# Editing an antibody against an archaeal winged helix-turn-helix domain

The starting design is an antibody Fv with no reliably predicted position on its target, an archaeal ArnR1-like winged helix-turn-helix domain-containing protein.

Target: MTRDRRSKLDLYADILEAIKEKSRKTHIVYKANLNFKRCEDYLQELKDNGLIKVKAHSPLQWDVTEKGKEFLEKYDQLRDLLPR

Starting design: VH: QVQLQESGPGLVKPSQTLSLSCTVSGGFVISLDHSWSWIRQYPGKGLEWIGYIFVFGLTFYNPSLKSRITISQHTSENQFSLKLNSVTVADTAVYYCARKNDDDDDPDDPDIWGQGTMVTVSS VL: QSVLTQPPSASGSPGQSVTISCTGTSSDGDILDYVSWYQHHPGKAPKLIISEVSDRQSGVPDRFSGSKSGNTASLTVSGLQAEDEAEYYCSSDGSSPAQVFGGGTKLTVL

Predicted starting complex, target first:
């Protein structure tokens, strides 16, 4: 897995978009271009902040929460308004 | 250039809540590329990370302190804050606020620090 | 208490080289892939000088270098100057939740 220079917020947005498409870990790693080991850390961080929740356990699957959807809306708005 | 300055009381009594603020100047507390950290240094000893906050209120706390910490972002004042509940003498330290660089997969590199503020917990 | 171990002190004469070690737990070499180094002069804010083992930060002289071998990361300061006298901390993102710091090394320039 090649690491790209993205902010953590960019990474979170990519993960949330990937979960909305398909919620399995291997898809999330592939679609969001993540280091496989770090994906678990990012998912835990998103869960701790209430942006995702567990949908199923066998296999482990995730859903984006309403707070997670609100994050994506605010992220898109902020990206449009602020220089990087 | 970005500068950070801590403010708050220098003396706090045991069992009270420590409240500190960090004012960001020369930049914005709202950032897609940076987060905002609290770190403390024990007298004559090393550094301990307390936690950090991203825009939109996303927080990450040191597990040993998590039950006592609240870090908040105050966009209109361009500040962020730390509250640490139920302090004891063990919480006596120099408290730093810092900008955390999050432009890659490893976000644990605070690059700009405040001057620090000494907080003593004593009766 | 820290998973990163540093010697408490180091010293050298002007113009010499000094190496400061930062040793992680023997079973997890990956903790050292993300080691950063901080310089802390008394009375000033800590300064990030090296990230990701060897990436020197902007404005940091090239006489500061970082490396890793096995379970040990190293900061080397060559061509020692009086202003290099400071405390030096290694840090890493640790396991799971938190950044951890080494105990610090007081570098004395003789």
């Amino acid at each position: 897995m090649t690491r790209d220079r993205r902010s953590k917020l960019d990474l979170y947005a990519d993960i949330l978009e990937a979960i909305k498409e398909k919620s399995r870990k291997t898809h999330i790693v592939y679609k969001a271009n993540l280091n496989f080991k770090r994906c678990e850390d990012y998912l835990q961080e998103l869960k701790d902040n209430g942006l995702i929740k567990v949908k199923a356990h066998s296999p482990l699957q995730w859903d984006v929460t309403e707070k997670g959807k609100e994050f994506l809306e605010k992220y898109d708005q902020l990206r449009d308004l602020l220089p990087r | 250039q970005v500068q950070l300055q801590e403010s708050g009381p220098g003396l706090v009594k045991p069992s009270q809540t420590l409240s500190l603020s960090c004012t960001v100047s020369g930049g914005f507390v709202i950032s897609l590329d940076h987060s905002w950290s609290w770190i403390r240094q024990y007298p004559g000893k090393g550094l301990e990370w307390i936690g950090y906050i991203f825009v939109f209120g996303l927080t990450f706390y040191n597990p040993s302190l998590k039950s006592r910490i609240t870090i908040s972002q105050h966009t209109s004042e361009n500040q962020f804050s730390l509250k640490l509940n139920s302090v004891t003498v063990a919480d006596t330290a120099v408290y730093y606020c810092a900008r955390k660089n999050d432009d890659d997969d490893d976000p644990d590199d605070p690059d700009i620090w405040g001057q620090g503020t000494m907080v003593t917990v004593s009766s | 208490q820290s998973v990163l171990t540093q010697p408490p002190s180091a010293s050298g004469s002007p113009g010499q080289s000094v190496t400061i070690s930062c040793t992680g737990t023997s079973s997890d070499g990956d903790i050292l892939d993300y080691v950063s180094w901080y310089q802390h002069h008394p009375g000033k804010a800590p300064k990030l000088i090296i990230s990701e083992v060897s990436d020197r930060q902007s404005g940091v002289p090239d006489r500061f270098s970082g490396s890793k071998s096995g379970n040990t990361a190293s900061l080397t300061v060559s061509g020692l100057q009086a202003e290099d006298e400071a405390e030096y901390y290694c840090s890493s993102d640790g396991s799971s939740p938190a950044q951890v710091f080494g105990g610090g090394t007081k570098l004395t320039v003789l």

All structures and outcomes here are model predictions, untested by experiment. Binder residues carry VH or VL, and unprefixed residues are the target's. Numbering is sequential along each chain.

## VH F56K

What does lysine do in place of a CDR-H2 phenylalanine? It is predicted to destabilize the complex, so the starting design stays. Neither version docks convincingly, leaving no contacts to explain why.

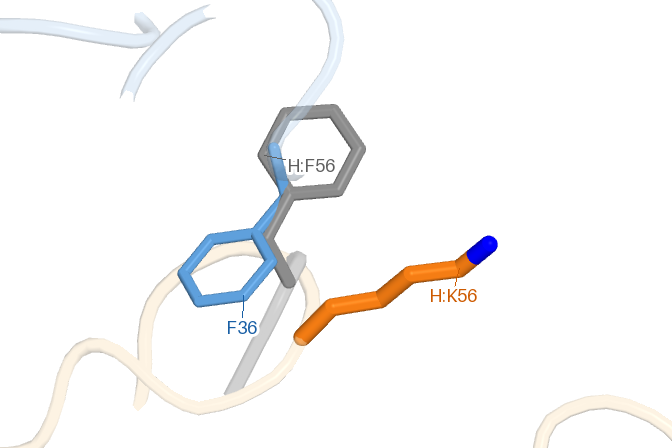
VH F56K near F36, old binder overlaid on the new pose, with the old side chain gray, the new orange and target residues blue. Dashes in these pictures mark polar contacts in a single prediction; the text follows the consensus of the predictions, so the two can differ.

## VH D104E

Does lengthening a CDR-H3 acid by one carbon matter? The edit is predicted to stabilize the complex and is kept. A defined pose emerges: VH E104 pairs backbones with R6, forms a salt bridge to it, rests against L11 and hydrogen-bonds through its backbone to Y42. The extra reach may help its carboxylate meet the arginine.

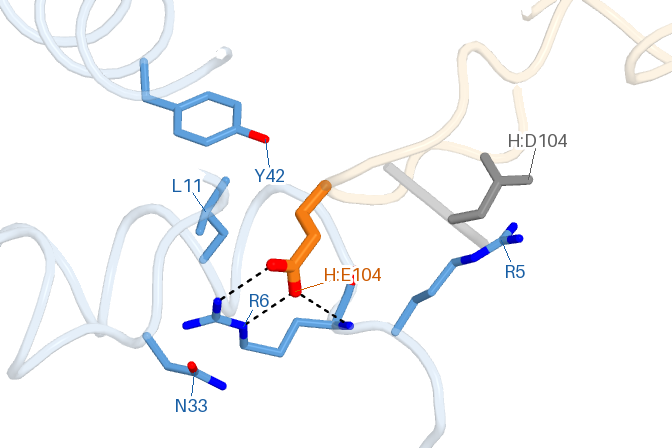
VH D104E with R5, R6, L11 and Y42, old binder overlaid on the new pose.

## VH L32F/E104Q/D105Q/D106Q

What if three CDR-H3 acids become neutral and CDR-H1 gains a ring? The prediction is a destabilized complex, and the edits are dropped. Salt bridges to R5 and R6 vanish, as does the backbone hydrogen bond from VH 32 to S7. Lost charge pairing is a plausible cause, though no edit is isolated.

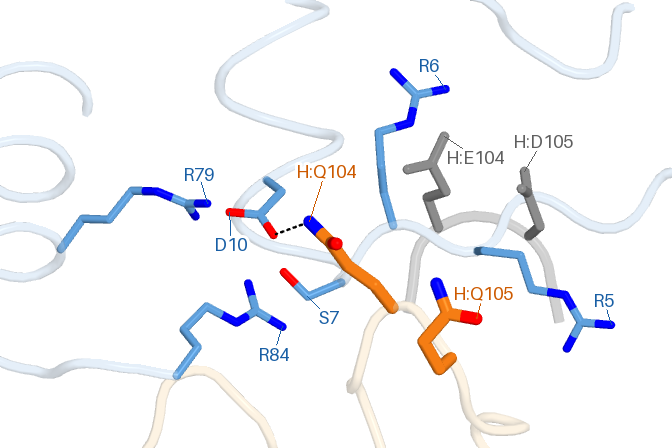
VH E104Q/D105Q with R5, R6 and S7, old binder overlaid on the new pose.

## VH F54L/D103Y

How does the design fare with one ring fewer in CDR-H2 and one more in CDR-H3? The pair is predicted to stabilize the complex, giving the best design so far. VH L54 gives up the phenylalanine's contacts with K8 and L9, but VH Y52 now hydrogen-bonds to K8, and VH V55 and VH F56 meet L9. VH Y103 keeps R5 and adds S7. Either rearrangement could be responsible.

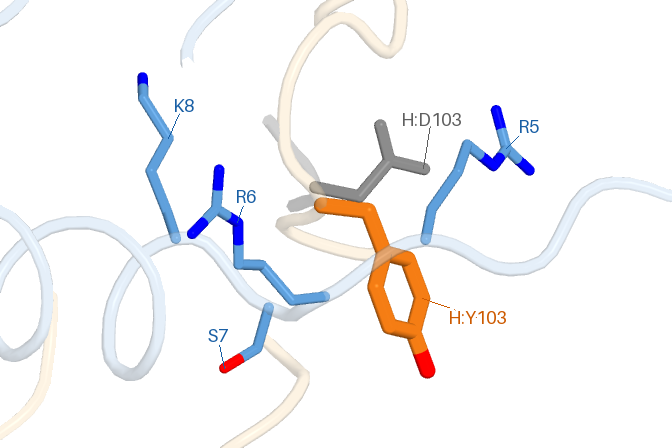
VH D103Y beside R5, R6, S7 and K8.

## VH F56D/G57D/Y103F/D106N

What happens when CDR-H2 gains two acids while CDR-H3 loses a hydroxyl and a charge? These edits are predicted to destabilize the complex and are discarded. VH D57 gains a salt bridge to K74, but VH N106 loses one to R5. VH D56 also abandons L9, F71, K74, Y75 and L78, a largely nonpolar helical surface that probably suits an acid poorly.

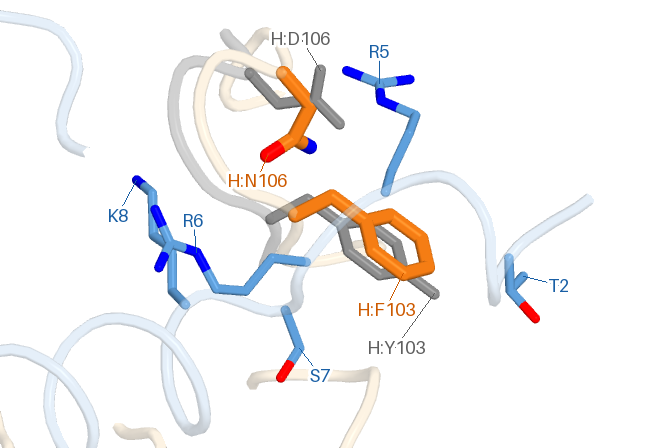
VH Y103F/D106N near R5, R6 and S7.

## VL D93V/P97S

Do two CDR-L3 edits make a difference? Predicted stability is essentially unchanged, so neither is retained. VL 93 makes no lasting contact either way, and VL 97 merely goes from brushing E45 to brushing R38 and D41.

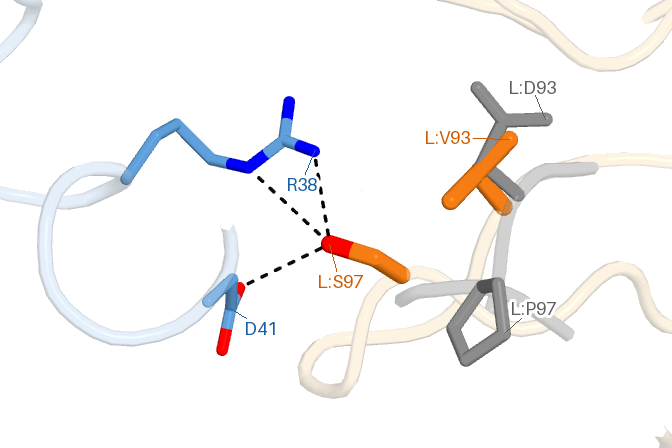
VL D93V/P97S with R38 and D41, old binder overlaid on the new pose.

## VH L58I/N101R and VL E52Y/Q99V

What comes of editing CDR-H2, H3, L2 and L3 together? The combination is predicted to stabilize the complex and carries forward. Of the new residues, only VH I58 steadily touches the target, keeping Y12, N49 and F71 while losing L51. Elsewhere, VH L32 regains its bond to S7. These small shifts do not clearly explain the gain.

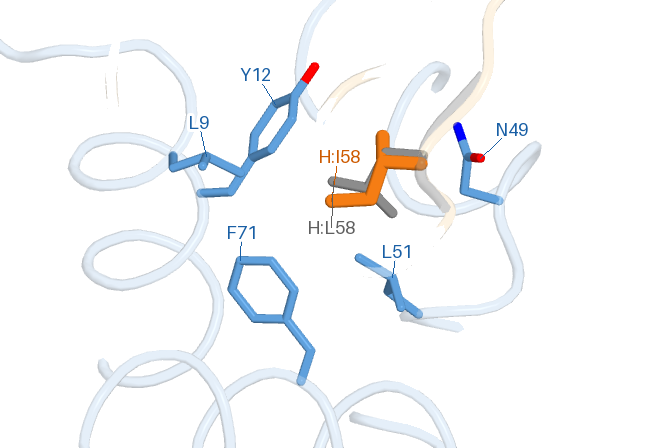
VH L58I among Y12, N49, L51 and F71.

## VH F56L/F60Y/Y103P/D105P

How do two CDR-H3 prolines fare alongside two CDR-H2 edits? They are predicted to destabilize the complex greatly, and all four edits are dropped. VH L56 keeps the phenylalanine's partners, and VH Y60 adds a hydrogen bond to Y12. However, VH P103 loses R6 and S7, VH P105 loses the bonds to R38 and Y42, and the VH E104 salt bridge breaks. Proline restricts the backbone and lacks an amide hydrogen, so it may distort this loop.

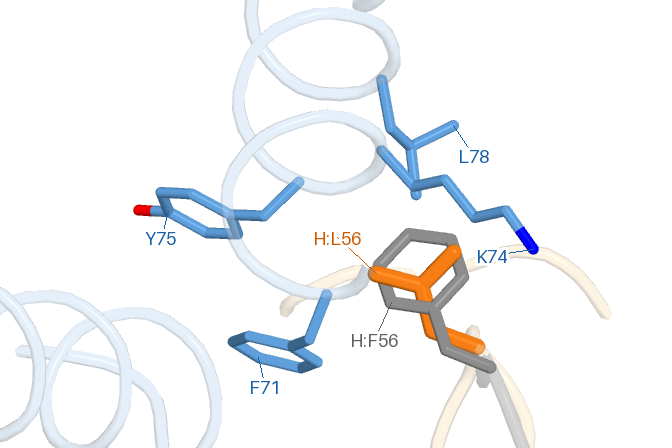
VH F56L against F71, K74, Y75 and L78.

## VH D105N

Does this CDR-H3 position need its charge? Apparently not: predicted stability holds about level, and the aspartate stays. Asparagine replaces the R38 salt bridge with a hydrogen bond and loses the bonds to Y42, suggesting that a neutral polar contact suffices.

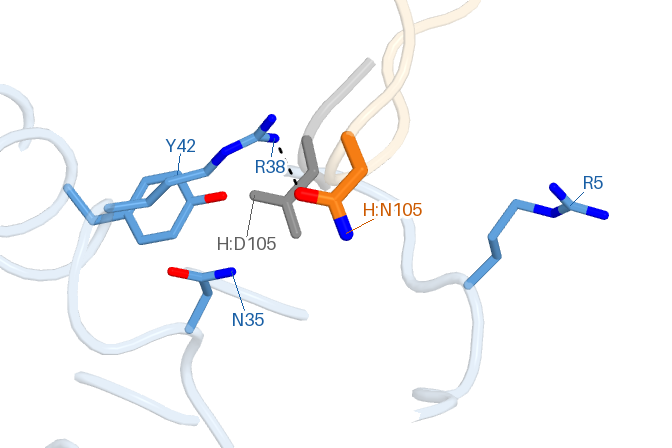
VH D105N near N35, R38 and Y42.

## VH D102Q and VL P97S

What if the CDR-L3 serine returns with a CDR-H3 glutamine? Together they are predicted to stabilize the complex, and both are kept. VH Q102 preserves the aspartate's backbone pairing and packing with K8, while VL S97 hydrogen-bonds to E45, where proline had no lasting contact. That bond may help, but the earlier design containing this serine showed no gain, so credit remains uncertain.

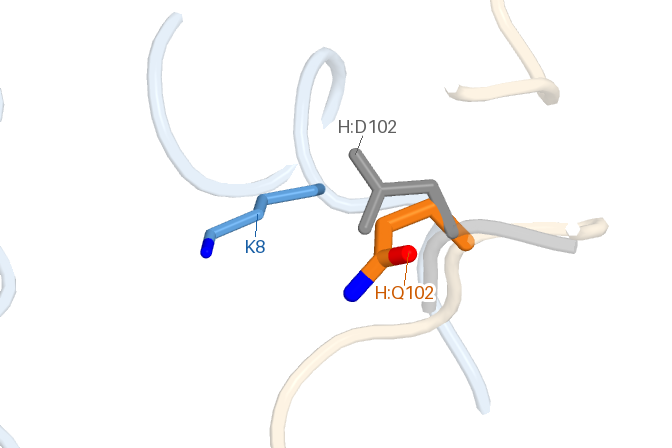
VH D102Q beside K8.

## VH L54G/G57I

What follows from removing one CDR-H2 side chain and adding another? A large destabilization is predicted, so the best design so far stands. VH G54 loses L9, and VH Y52 loses its bond to K8, while VH I57 only grazes N49 and K67. Glycine permits unusual backbone angles, so relocating it may also reshape the loop.

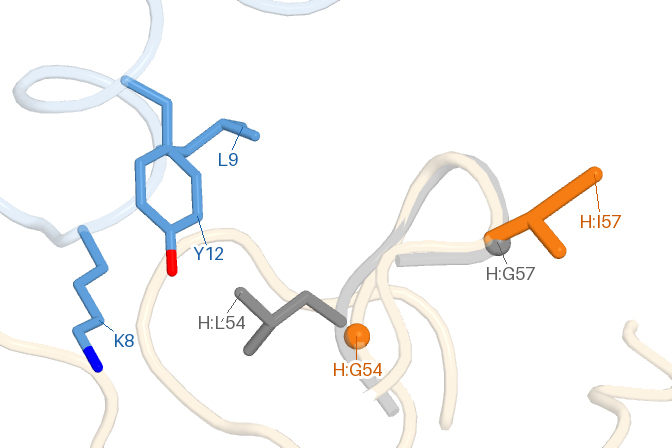
VH L54G/G57I with K8, L9 and Y12.

## VH I58Y

How does tyrosine compare with isoleucine in CDR-H2? This single edit is predicted to destabilize the complex sharply and is rejected. The ring still meets N49, L51 and F71 but loses Y12, and VH D105 loses its salt bridge to R38. Since leucine and isoleucine both fit here, the bulkier ring may be displacing the binder.

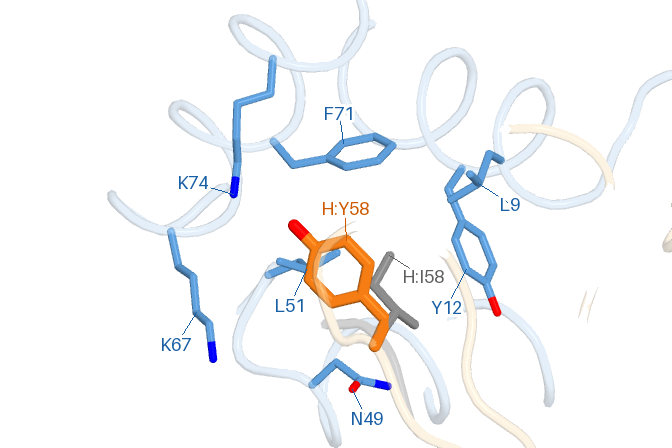
VH I58Y among Y12, N49, L51 and F71.

## VH V55L/F56L and VL Y34A/S97I

What do aliphatic replacements across CDR-H2, L1 and L3 bring? They are predicted to stabilize the complex and are adopted. VH L55 moves from L9 to L78, and VH L56 retains F71, K74, Y75 and L78. The VL edits remove hydrogen bonds to R38 and E45, yet VH I30 gains L82 and VH L32 gains R84. Broader packing may outweigh the lost bonds.

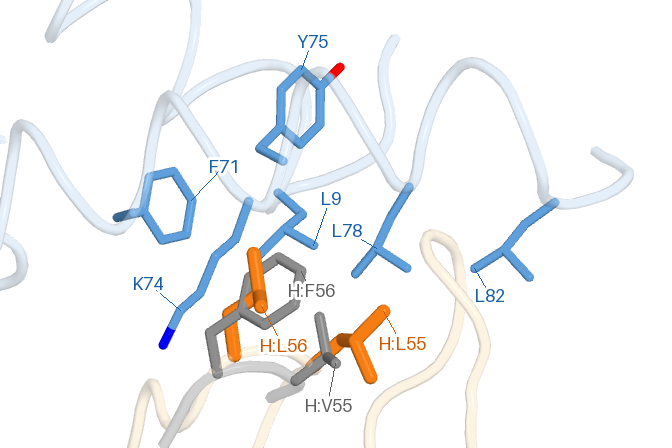
VH V55L/F56L with L9, F71, Y75 and L78.

## VH L32P/L54M

What if leucines in CDR-H1 and CDR-H2 become proline and methionine? The pair is predicted to destabilize the complex, so both leucines remain. VH M54 adds Y12, but VH P32 loses the S7 bond and contacts with Y75, L78, R79 and R84, keeping only L82. Proline is the likelier cause, although VH Y52 also loses its bond to K8.

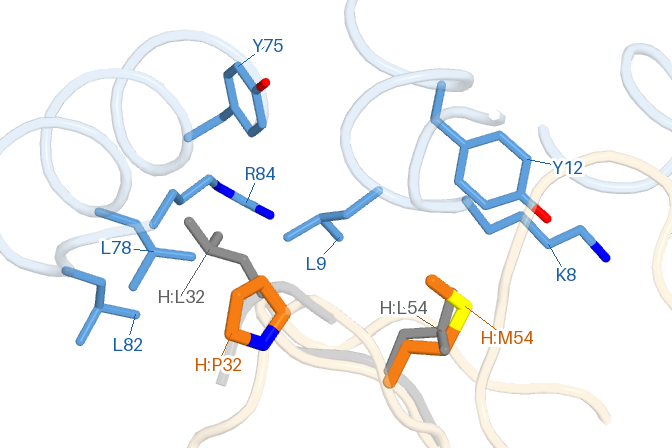
VH L32P/L54M with Y12, Y75, L78, L82 and R84.

## VH L55Y/Y103L

Does exchanging leucine and tyrosine between CDR-H2 and CDR-H3 change anything? The exchange is predicted to destabilize the complex and is set aside. VH 55 still touches L78 and VH 103 still touches R5, so their contacts offer no explanation. VH L32 trades Y75 and R84 for L9, perhaps reflecting a shifted fit.

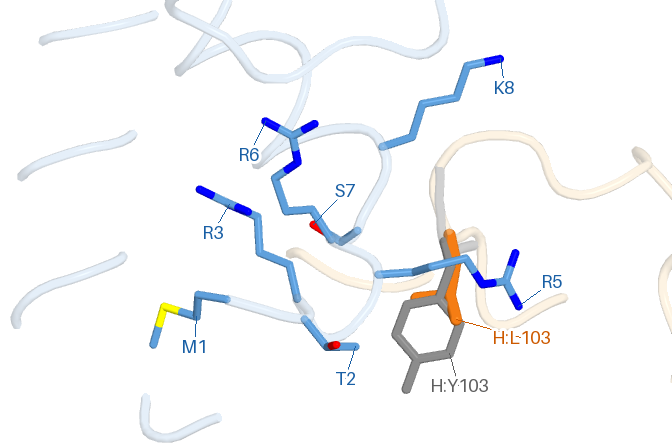
VH Y103L near R3, R5, R6 and S7.

## What the predictions favor

The best design overall carries VH F54L/V55L/F56L/L58I/N101R/D102Q/D103Y/D104E and VL Y34A/E52Y/P97I/Q99V. It has a confidently modelled interface and is predicted to form a far more stable complex than the starting design.

Final design: VH: QVQLQESGPGLVKPSQTLSLSCTVSGGFVISLDHSWSWIRQYPGKGLEWIGYILLLGITFYNPSLKSRITISQHTSENQFSLKLNSVTVADTAVYYCARKRQYEDDPDDPDIWGQGTMVTVSS VL: QSVLTQPPSASGSPGQSVTISCTGTSSDGDILDAVSWYQHHPGKAPKLIISYVSDRQSGVPDRFSGSKSGNTASLTVSGLQAEDEAEYYCSSDGSSIAVVFGGGTKLTVL

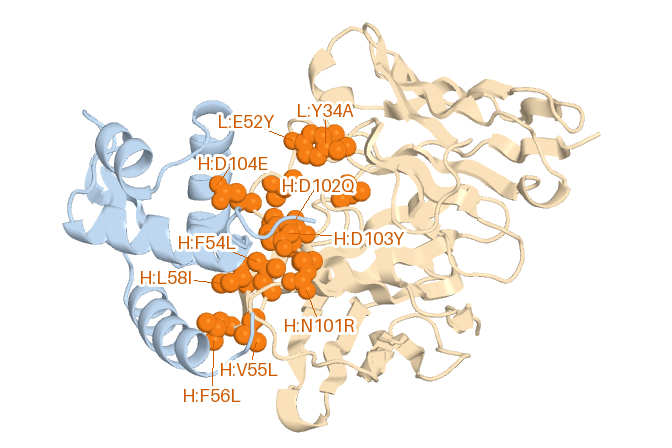
The final complex, target pale blue and binder pale orange, with side chains changed from the start as orange spheres.

The predictions favor an interface carried by VH. Against the target's helices, they favor leucines at VH 32, 54 and 55, leucine or phenylalanine at VH 56, and isoleucine at VH 58. VH Y52 adds a hydrogen bond to K8, and VH F60 lies against Y12 and E45.

Along the basic stretch from R5 to K8, they favor backbone pairing at VH 102 and 104, tyrosine at VH 103, and salt bridges from VH E104 and VH D106. Glutamate at VH 104 is the only gain traced to a single edit. VH 105 accepts aspartate or asparagine facing R38.

The clearest thing to avoid is tyrosine at VH 58. Combined edits also argue, less directly, against proline at VH 32, 103 or 105, acids at VH 56 and 57, relocating the CDR-H2 glycine, and neutralizing VH 104 to 106 together.